Ranking nanobody variants against a gamma-glutamylcyclotransferase family protein

The target is a gamma-glutamylcyclotransferase family protein: MTSDLLFVYGTLMRGFDHPMAKLLAGNADFLAEAQCRGRLYLVKHYPGLVRSDDAADIVHGELFRLRARDAMLDEFDMYEACGEGFPPPTEYVREMLPVRLADGSISEAWTYLYNWPVTDLPRIASGRFLEH

The starting nanobody, numbered sequentially along its chain: QVQLQESGGGLVQAGGSLRLSCTTSGRTSSIFLSSWFRQAPGEEREFVGAITKVYKVTYYADSVKGRFTISRDNAKNTFYLQMNSLKTEDTAVYYCAAAPGGRNFPEPEKHEYWGQGTQVTVSS

Modelled complex:
Amino acid sequence: MTSDLLFVYGTLMRGFDHPMAKLLAGNADFLAEAQCRGRLYLVKHYPGLVRSDDAADIVHGELFRLRARDAMLDEFDMYEACGEGFPPPTEYVREMLPVRLADGSISEAWTYLYNWPVTDLPRIASGRFLEH
Amino acid sequence: QVQLQESGGGLVQAGGSLRLSCTTSGRTSSIFLSSWFRQAPGEEREFVGAITKVYKVTYYADSVKGRFTISRDNAKNTFYLQMNSLKTEDTAVYYCAAAPGGRNFPEPEKHEYWGQGTQVTVSS
């Protein structure tokens, strides 16, 4: 079973003046604001998400349903420079991540996780890229 | 394995227009981003704009927004830079470039393939 949900937490969120954010908004349905368990780091002008088992570590983002899932994931994989055709270790990897909605429900969504060391990167302690 | 060739450069008066072409050949299936850069003498190479292959999403540097337009013709393996309302500060060697992907596409070092460049000179 393959999810058609995408969780975004950075420059792909609604309201960004970014061409890939506009592509997402035009080819997917916004479902809800959502959160996941993780830590958010500032990489450059964009953030990176790392998994966490600590209940205090929350990252806030947006959940979308992709209309043409495979084509959209292919485009975003190319943009993120991950997946087939990119030599590992890639800066991001696409993985399924549980995300929580405001009603408390959990959905499994595709997420681009940061895959390089974060030891020298500033943490965005709020877990909110828009307010960093 | 991917070759890029610019054409269409030349001399044009300020306020005028010019259209550059970049023809690609070789293993183009691995290319996500097709980009234009420019370099004036003594300056670093500057991002001008880019277009993606499938959805043809365009990006532009602020200095050229509203004046320059990037398009592509996948049947001809060619992408274009239409430059309108040219200014003397647009004078530079223009390079086409190609990248497999990446979030840092404005940076020249993220582009694996480059053309030889074509001179654009805008006279007052």

Every structure and every change in binding described here is computed from modelled interfaces, not measured.

Trial 1 makes N104G in the binder's CDR3, where Asn104 hydrogen bonds to target Tyr46. Predicted binding is essentially unchanged. Glycine makes no lasting contact with the target, which suggests that the asparagine's hydrogen bond contributes little. The starting design stays as the parent, the best design so far and the base for each new mutation.

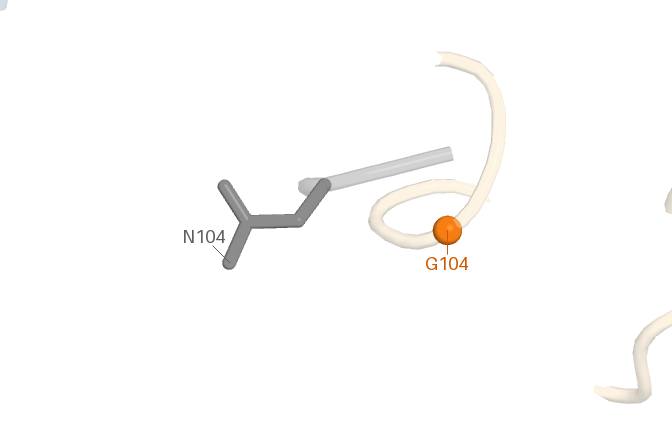
N104G, with the old side chain in gray laid onto the new pose and the new residue in orange; target residues, blue in close-ups, are too distant to be drawn here. Here and below, any dashes link polar atoms that lie close in one sampled model; the text follows the consensus of the predictions, so the two can differ.

Trial 2 combines V57I in CDR2 with R103V in CDR3. Val57 rests against target Pro19 and Leu23. Arg103 lies against target Tyr46, Tyr79 and Tyr92, hydrogen bonds to Tyr92 and the Tyr79 backbone, and forms a salt bridge with Glu80. The calculation strongly disfavors the pair, and no reliable bound structure emerges. Losing the arginine's reach and charge is the likelier cause, though the two mutations are not separated.

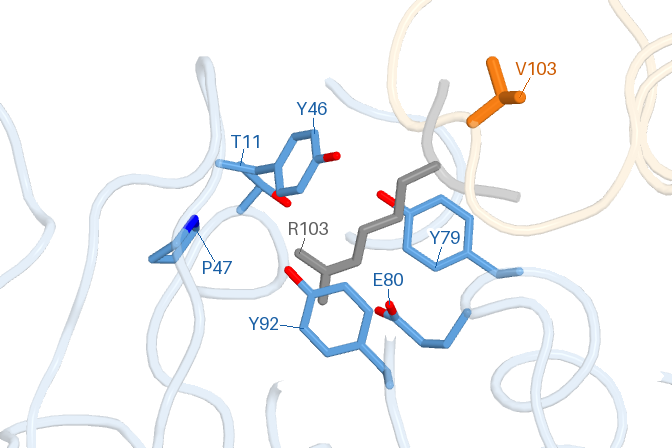
R103V, shown with target Thr11, Tyr46, Pro47, Tyr79, Glu80 and Tyr92.

Trial 3 makes F32Y in CDR1, where the phenylalanine ring sits against Glu75, Met78 and Tyr79 on a target helix. The variant is a better predicted binder and becomes the parent. Tyr32 keeps those contacts and adds a hydrogen bond to Glu75. A side chain with a polar tip probably suits this acidic neighbor better than a purely hydrophobic one.

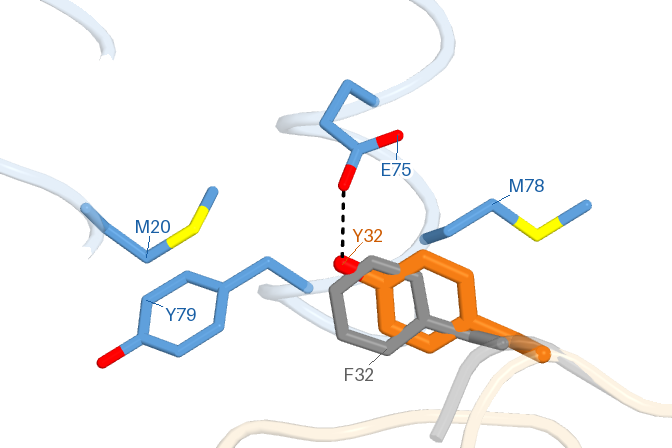
F32Y beside target Met20, Glu75, Met78 and Tyr79.

Trial 4 tests G101D in CDR3. Gly101 only grazes target Met78, Ala81 and Phe86. The result is a poorer predicted binder. Asp101 does press against Ala81 and Phe86, but binder Arg103 loses its backbone hydrogen bond to target Tyr79 and its packing against Tyr92. A charge is probably ill suited to this nonpolar patch, and accommodating it seems to disturb the loop.

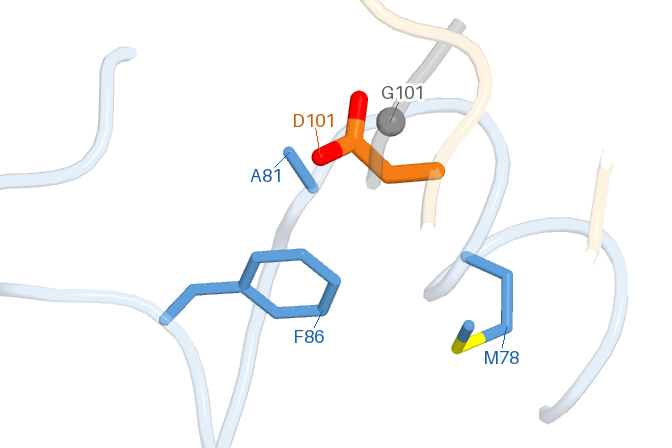
G101D with target Met78, Ala81 and Phe86.

Trial 5 makes R103Y. In the current parent, Arg103 contacts target Tyr46 and Tyr92, pairs with Glu80, and shares a backbone hydrogen bond with Tyr79. This variant is a far poorer predicted binder, and its position on the target is uncertain. Tyrosine is large and can hydrogen bond, but it cannot form a salt bridge, so the site appears to need a positive charge on a long, flexible side chain.

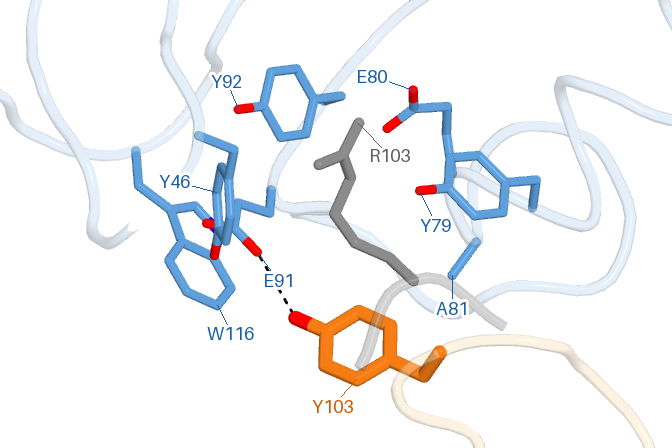
R103Y among target Tyr46, Tyr79, Glu80, Ala81, Glu91, Tyr92 and Trp116.

Trial 6 introduces G102W, at a glycine whose backbone hydrogen bonds to the backbone of target Met78. The mutation is heavily disfavored by the calculation, which yields no dependable complex. Backbone pairing brings two chains very close together, so there is probably no room for an indole ring.

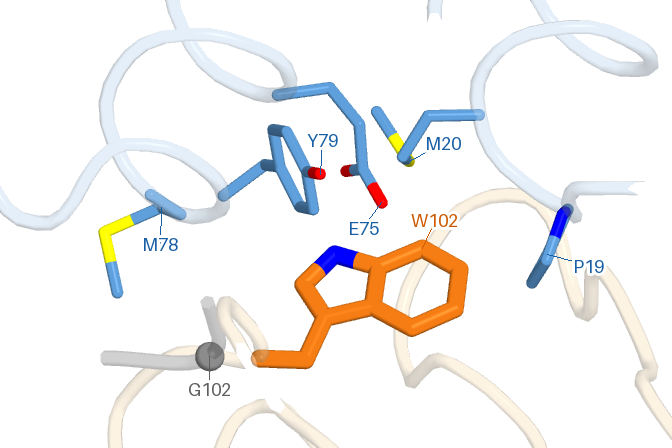
G102W with target Pro19, Met20, Glu75, Met78 and Tyr79.

Trial 7 places leucine at the same backbone contact with target Met78, as G102L. It is a much poorer predicted binder than the parent, again without a trustworthy structure. Since the smaller leucine also fails, the loop may depend on glycine's minimal size or on the backbone angles it permits.

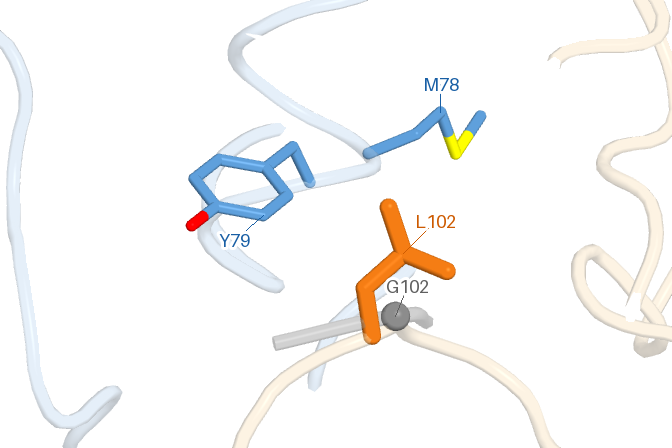
G102L next to target Met78 and Tyr79.

Trial 8 pairs Y32M with T58V in CDR2. Tyr32 hydrogen bonds to target Glu75 and lies along Glu75, Met78 and Tyr79, while Thr58 only brushes Pro19. The calculation disfavors the pair by a wide margin. Met32 retains only Met78, and Val58 remains marginal. New packing of binder Thr52 against target Met78 and binder Pro100 against target Phe86 does not compensate. Losing the polar group at position 32 is a plausible cause, but T58V may share the blame.

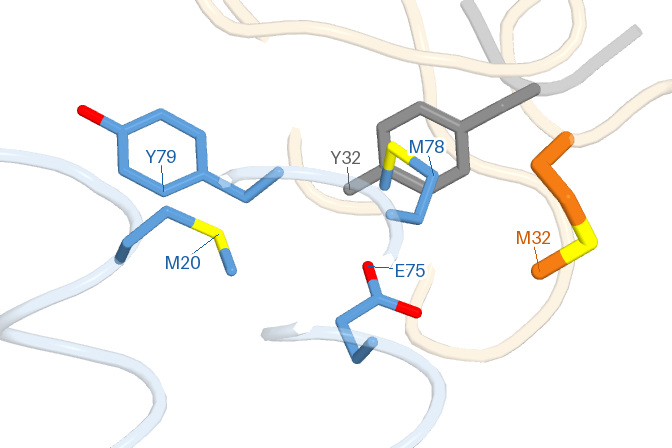
Y32M with target Met20, Glu75, Met78 and Tyr79.

Trial 9 combines R103P and E107Y in CDR3. Arg103 engages target Tyr46, Tyr79, Glu80 and Tyr92, and Glu107 forms a salt bridge with target Lys44. A far poorer predicted binder results, with no well-defined placement on the target. Neither salt bridge can survive, and proline also constrains the backbone and removes its amide hydrogen. Any of these changes could contribute.

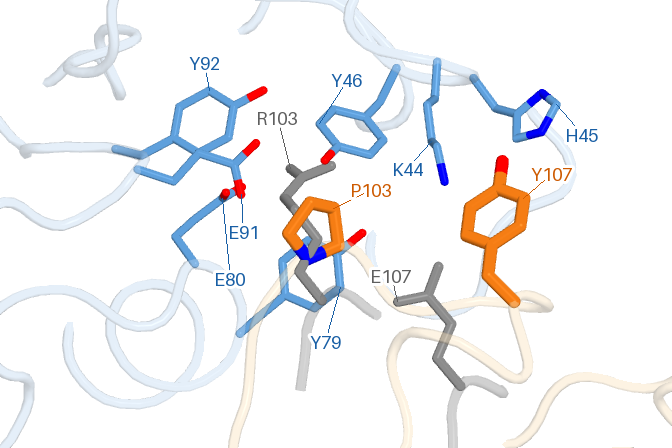
R103P and E107Y with target Lys44, His45, Tyr46, Tyr79, Glu80, Glu91 and Tyr92.

Trial 10 makes E107Y alone, replacing the salt bridge partner of target Lys44. It is strongly disfavored by the calculation. Tyr107 settles against target Lys44 and His45 and hydrogen bonds to His45, yet these contacts apparently do not replace the charge pair in this parent. A side chain can touch more of the target and still suit it less.

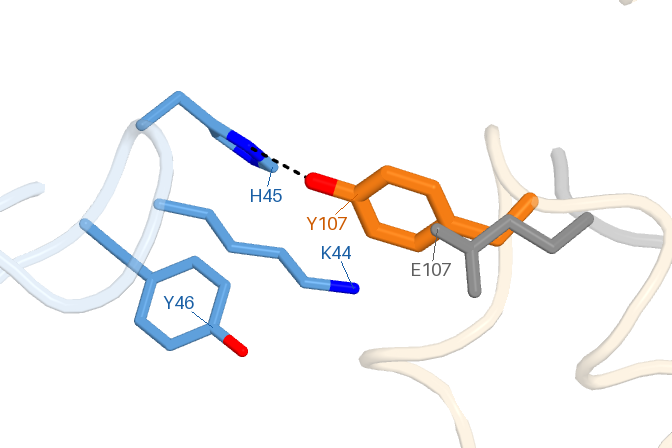
E107Y beside target Lys44, His45 and Tyr46.

Trial 11 changes CDR2 with T52V and Y55P. Thr52 hydrogen bonds to target Glu75, and Tyr55 nestles against the helical residues Leu23, Ala71, Met72 and Glu75. The variant is a much poorer predicted binder and cannot be placed reliably. Valine lacks the threonine hydroxyl, while proline removes a broad packing surface and may reshape the loop. Their separate effects are unknown.

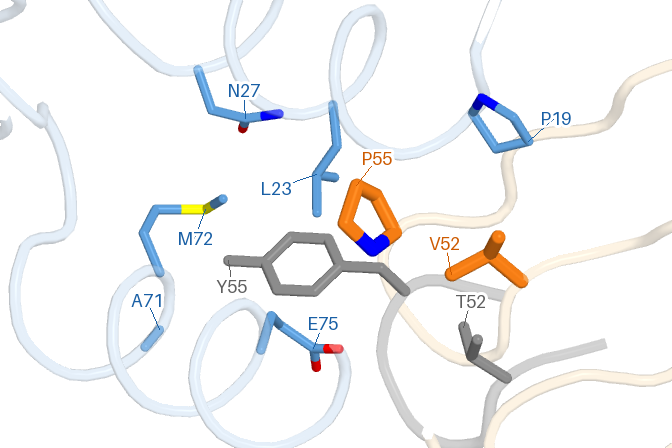
Y55P and T52V with target Pro19, Leu23, Asn27, Ala71, Met72 and Glu75.

Trial 12 joins Y55L with P100F in CDR3. Tyr55 covers target Leu23, Ala71, Met72 and Glu75, whereas Pro100 lightly touches Met78 and Phe86. The calculation disfavors this combination. The binder shifts: Leu55 loses Met72 but gains a backbone hydrogen bond to Glu75, and Phe100 hardly reaches Met78. Binder Val54 picks up target Asp74 and Glu75, while binder Val57 leaves Pro19 and Met20 and Arg103 loses its backbone bond to Tyr79. Either mutation could drive this apparently costly rearrangement.

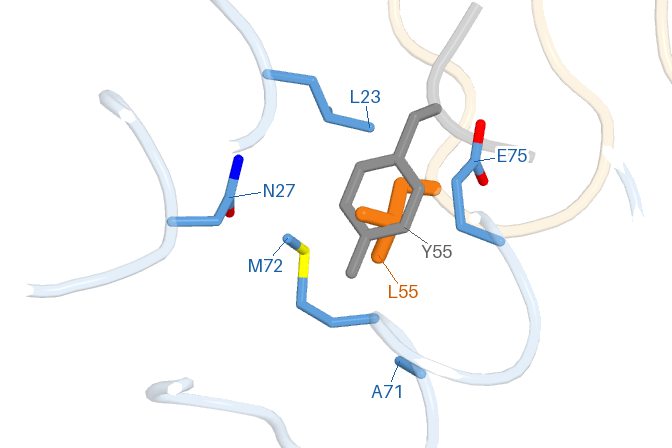
Y55L with target Leu23, Asn27, Ala71, Met72 and Glu75.

Trial 13 makes N104Y and F105Y in CDR3. In this parent, Asn104 only skims target Lys44 and Tyr46, and Phe105 has no persistent target contact. The pair is favored by the calculation and joins F32Y in the parent. Tyr104 leans on target Ala81 and hydrogen bonds to Glu91, Tyr105 still makes no stable contact, and binder Tyr32 loses its packing against target Tyr79. The longer reach of Tyr104 may explain the gain, but neither mutation is tested alone.

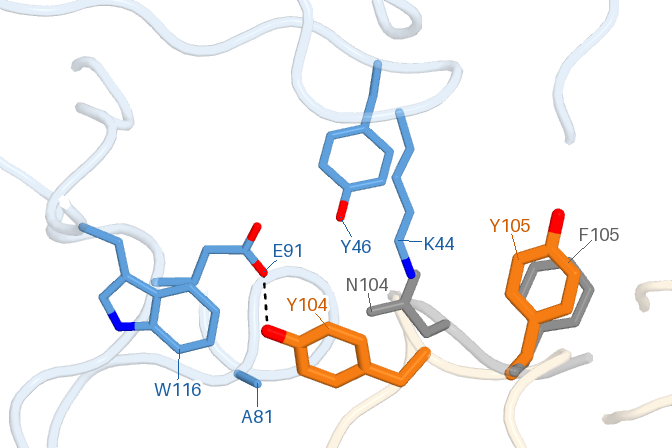
N104Y and F105Y with target Lys44, Tyr46, Ala81, Glu91 and Trp116.

Trial 14 tests Y32N. Tyr32 now rests against target Glu75 and Met78 and hydrogen bonds to Glu75. The calculation rates the variant about level with the parent, which is retained. Asn32 keeps only Met78. Elsewhere, binder Thr52 gains a hydrogen bond to target Glu75, binder Tyr55 and Tyr59 gain packing against target Ala71 and Tyr79 respectively, and the salt bridge from Glu107 to target Lys44 is lost. These changes may offset one another, letting a smaller polar residue serve here.

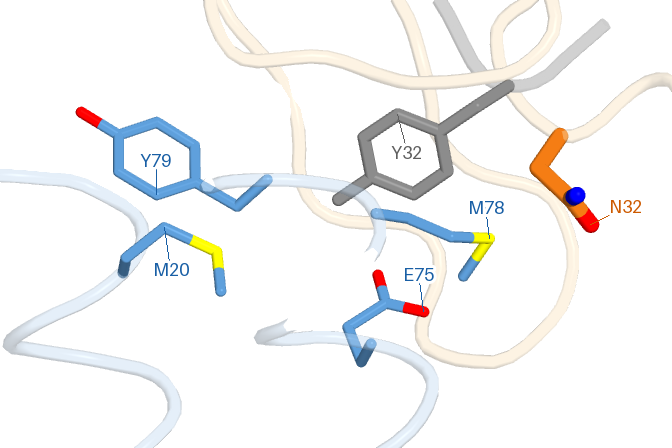
Y32N beside target Met20, Glu75, Met78 and Tyr79.

Trial 15 makes V54K in CDR2, where Val54 has only a glancing contact with target Glu75. This is a better predicted binder, and the mutation is kept. Lys54 merely brushes target Ala71 and Glu75, while binder Arg103 gains packing against target Glu80. The local contacts do not explain the gain, though longer-range attraction between lysine and the acidic helix is a possibility.

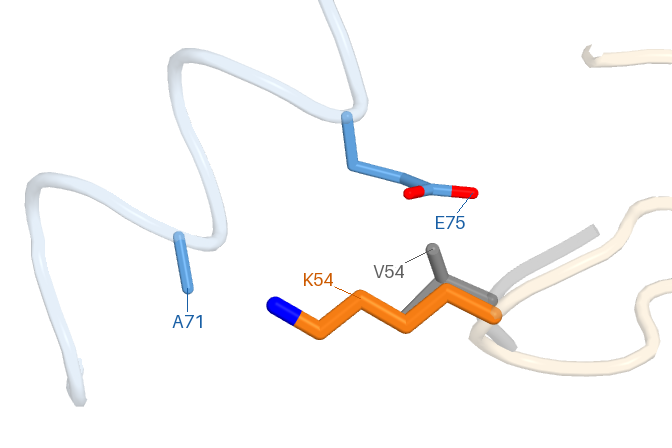
V54K with target Ala71 and Glu75.

The best design in the series carries F32Y, V54K, N104Y and F105Y. It is a far better predicted binder than the start, and its interface is modelled with confidence.

Its sequence is: QVQLQESGGGLVQAGGSLRLSCTTSGRTSSIYLSSWFRQAPGEEREFVGAITKKYKVTYYADSVKGRFTISRDNAKNTFYLQMNSLKTEDTAVYYCAAAPGGRYYPEPEKHEYWGQGTQVTVSS

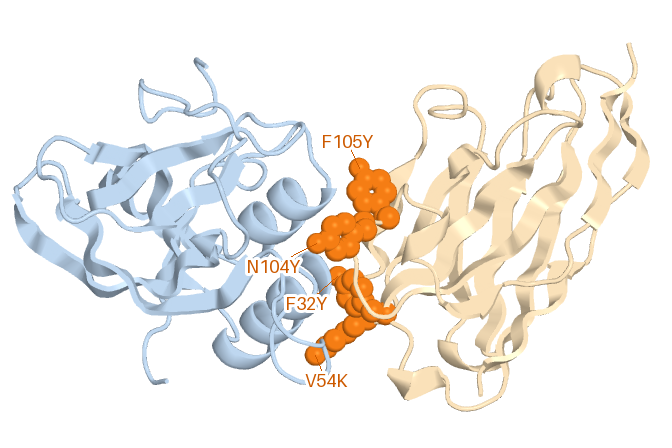
The final complex, with the target in pale blue, the binder in pale orange and the side chains that differ from the start as orange spheres.

Against this target, the predictions favor a CDR3 whose backbone pairs with target Met78 and Tyr79. They call for glycine at binder position 102 and arginine at 103, where it meets target Glu80 and Tyr92. Nearby, binder Pro100 rests on target Phe86. Tyrosines at 104 and 105 are favored as a pair, with Tyr104 reaching target Glu91. Glutamate is much preferred to tyrosine at 107, although its salt bridge is not among the final contacts.

Along the target's helices, the predictions favor a polar residue at binder position 32: tyrosine hydrogen bonds to target Glu75, and asparagine does about as well. Lysine is preferred to valine at 54. Binder Tyr55, Val57 and Tyr59 supply aromatic and aliphatic cover for target Pro19, Met20, Leu23 and Met72. The predictions argue against aspartate at 101, bulky residues at 102 and loss of the charge at 103. Replacing Tyr55 also looks risky, though it is only tested alongside other mutations.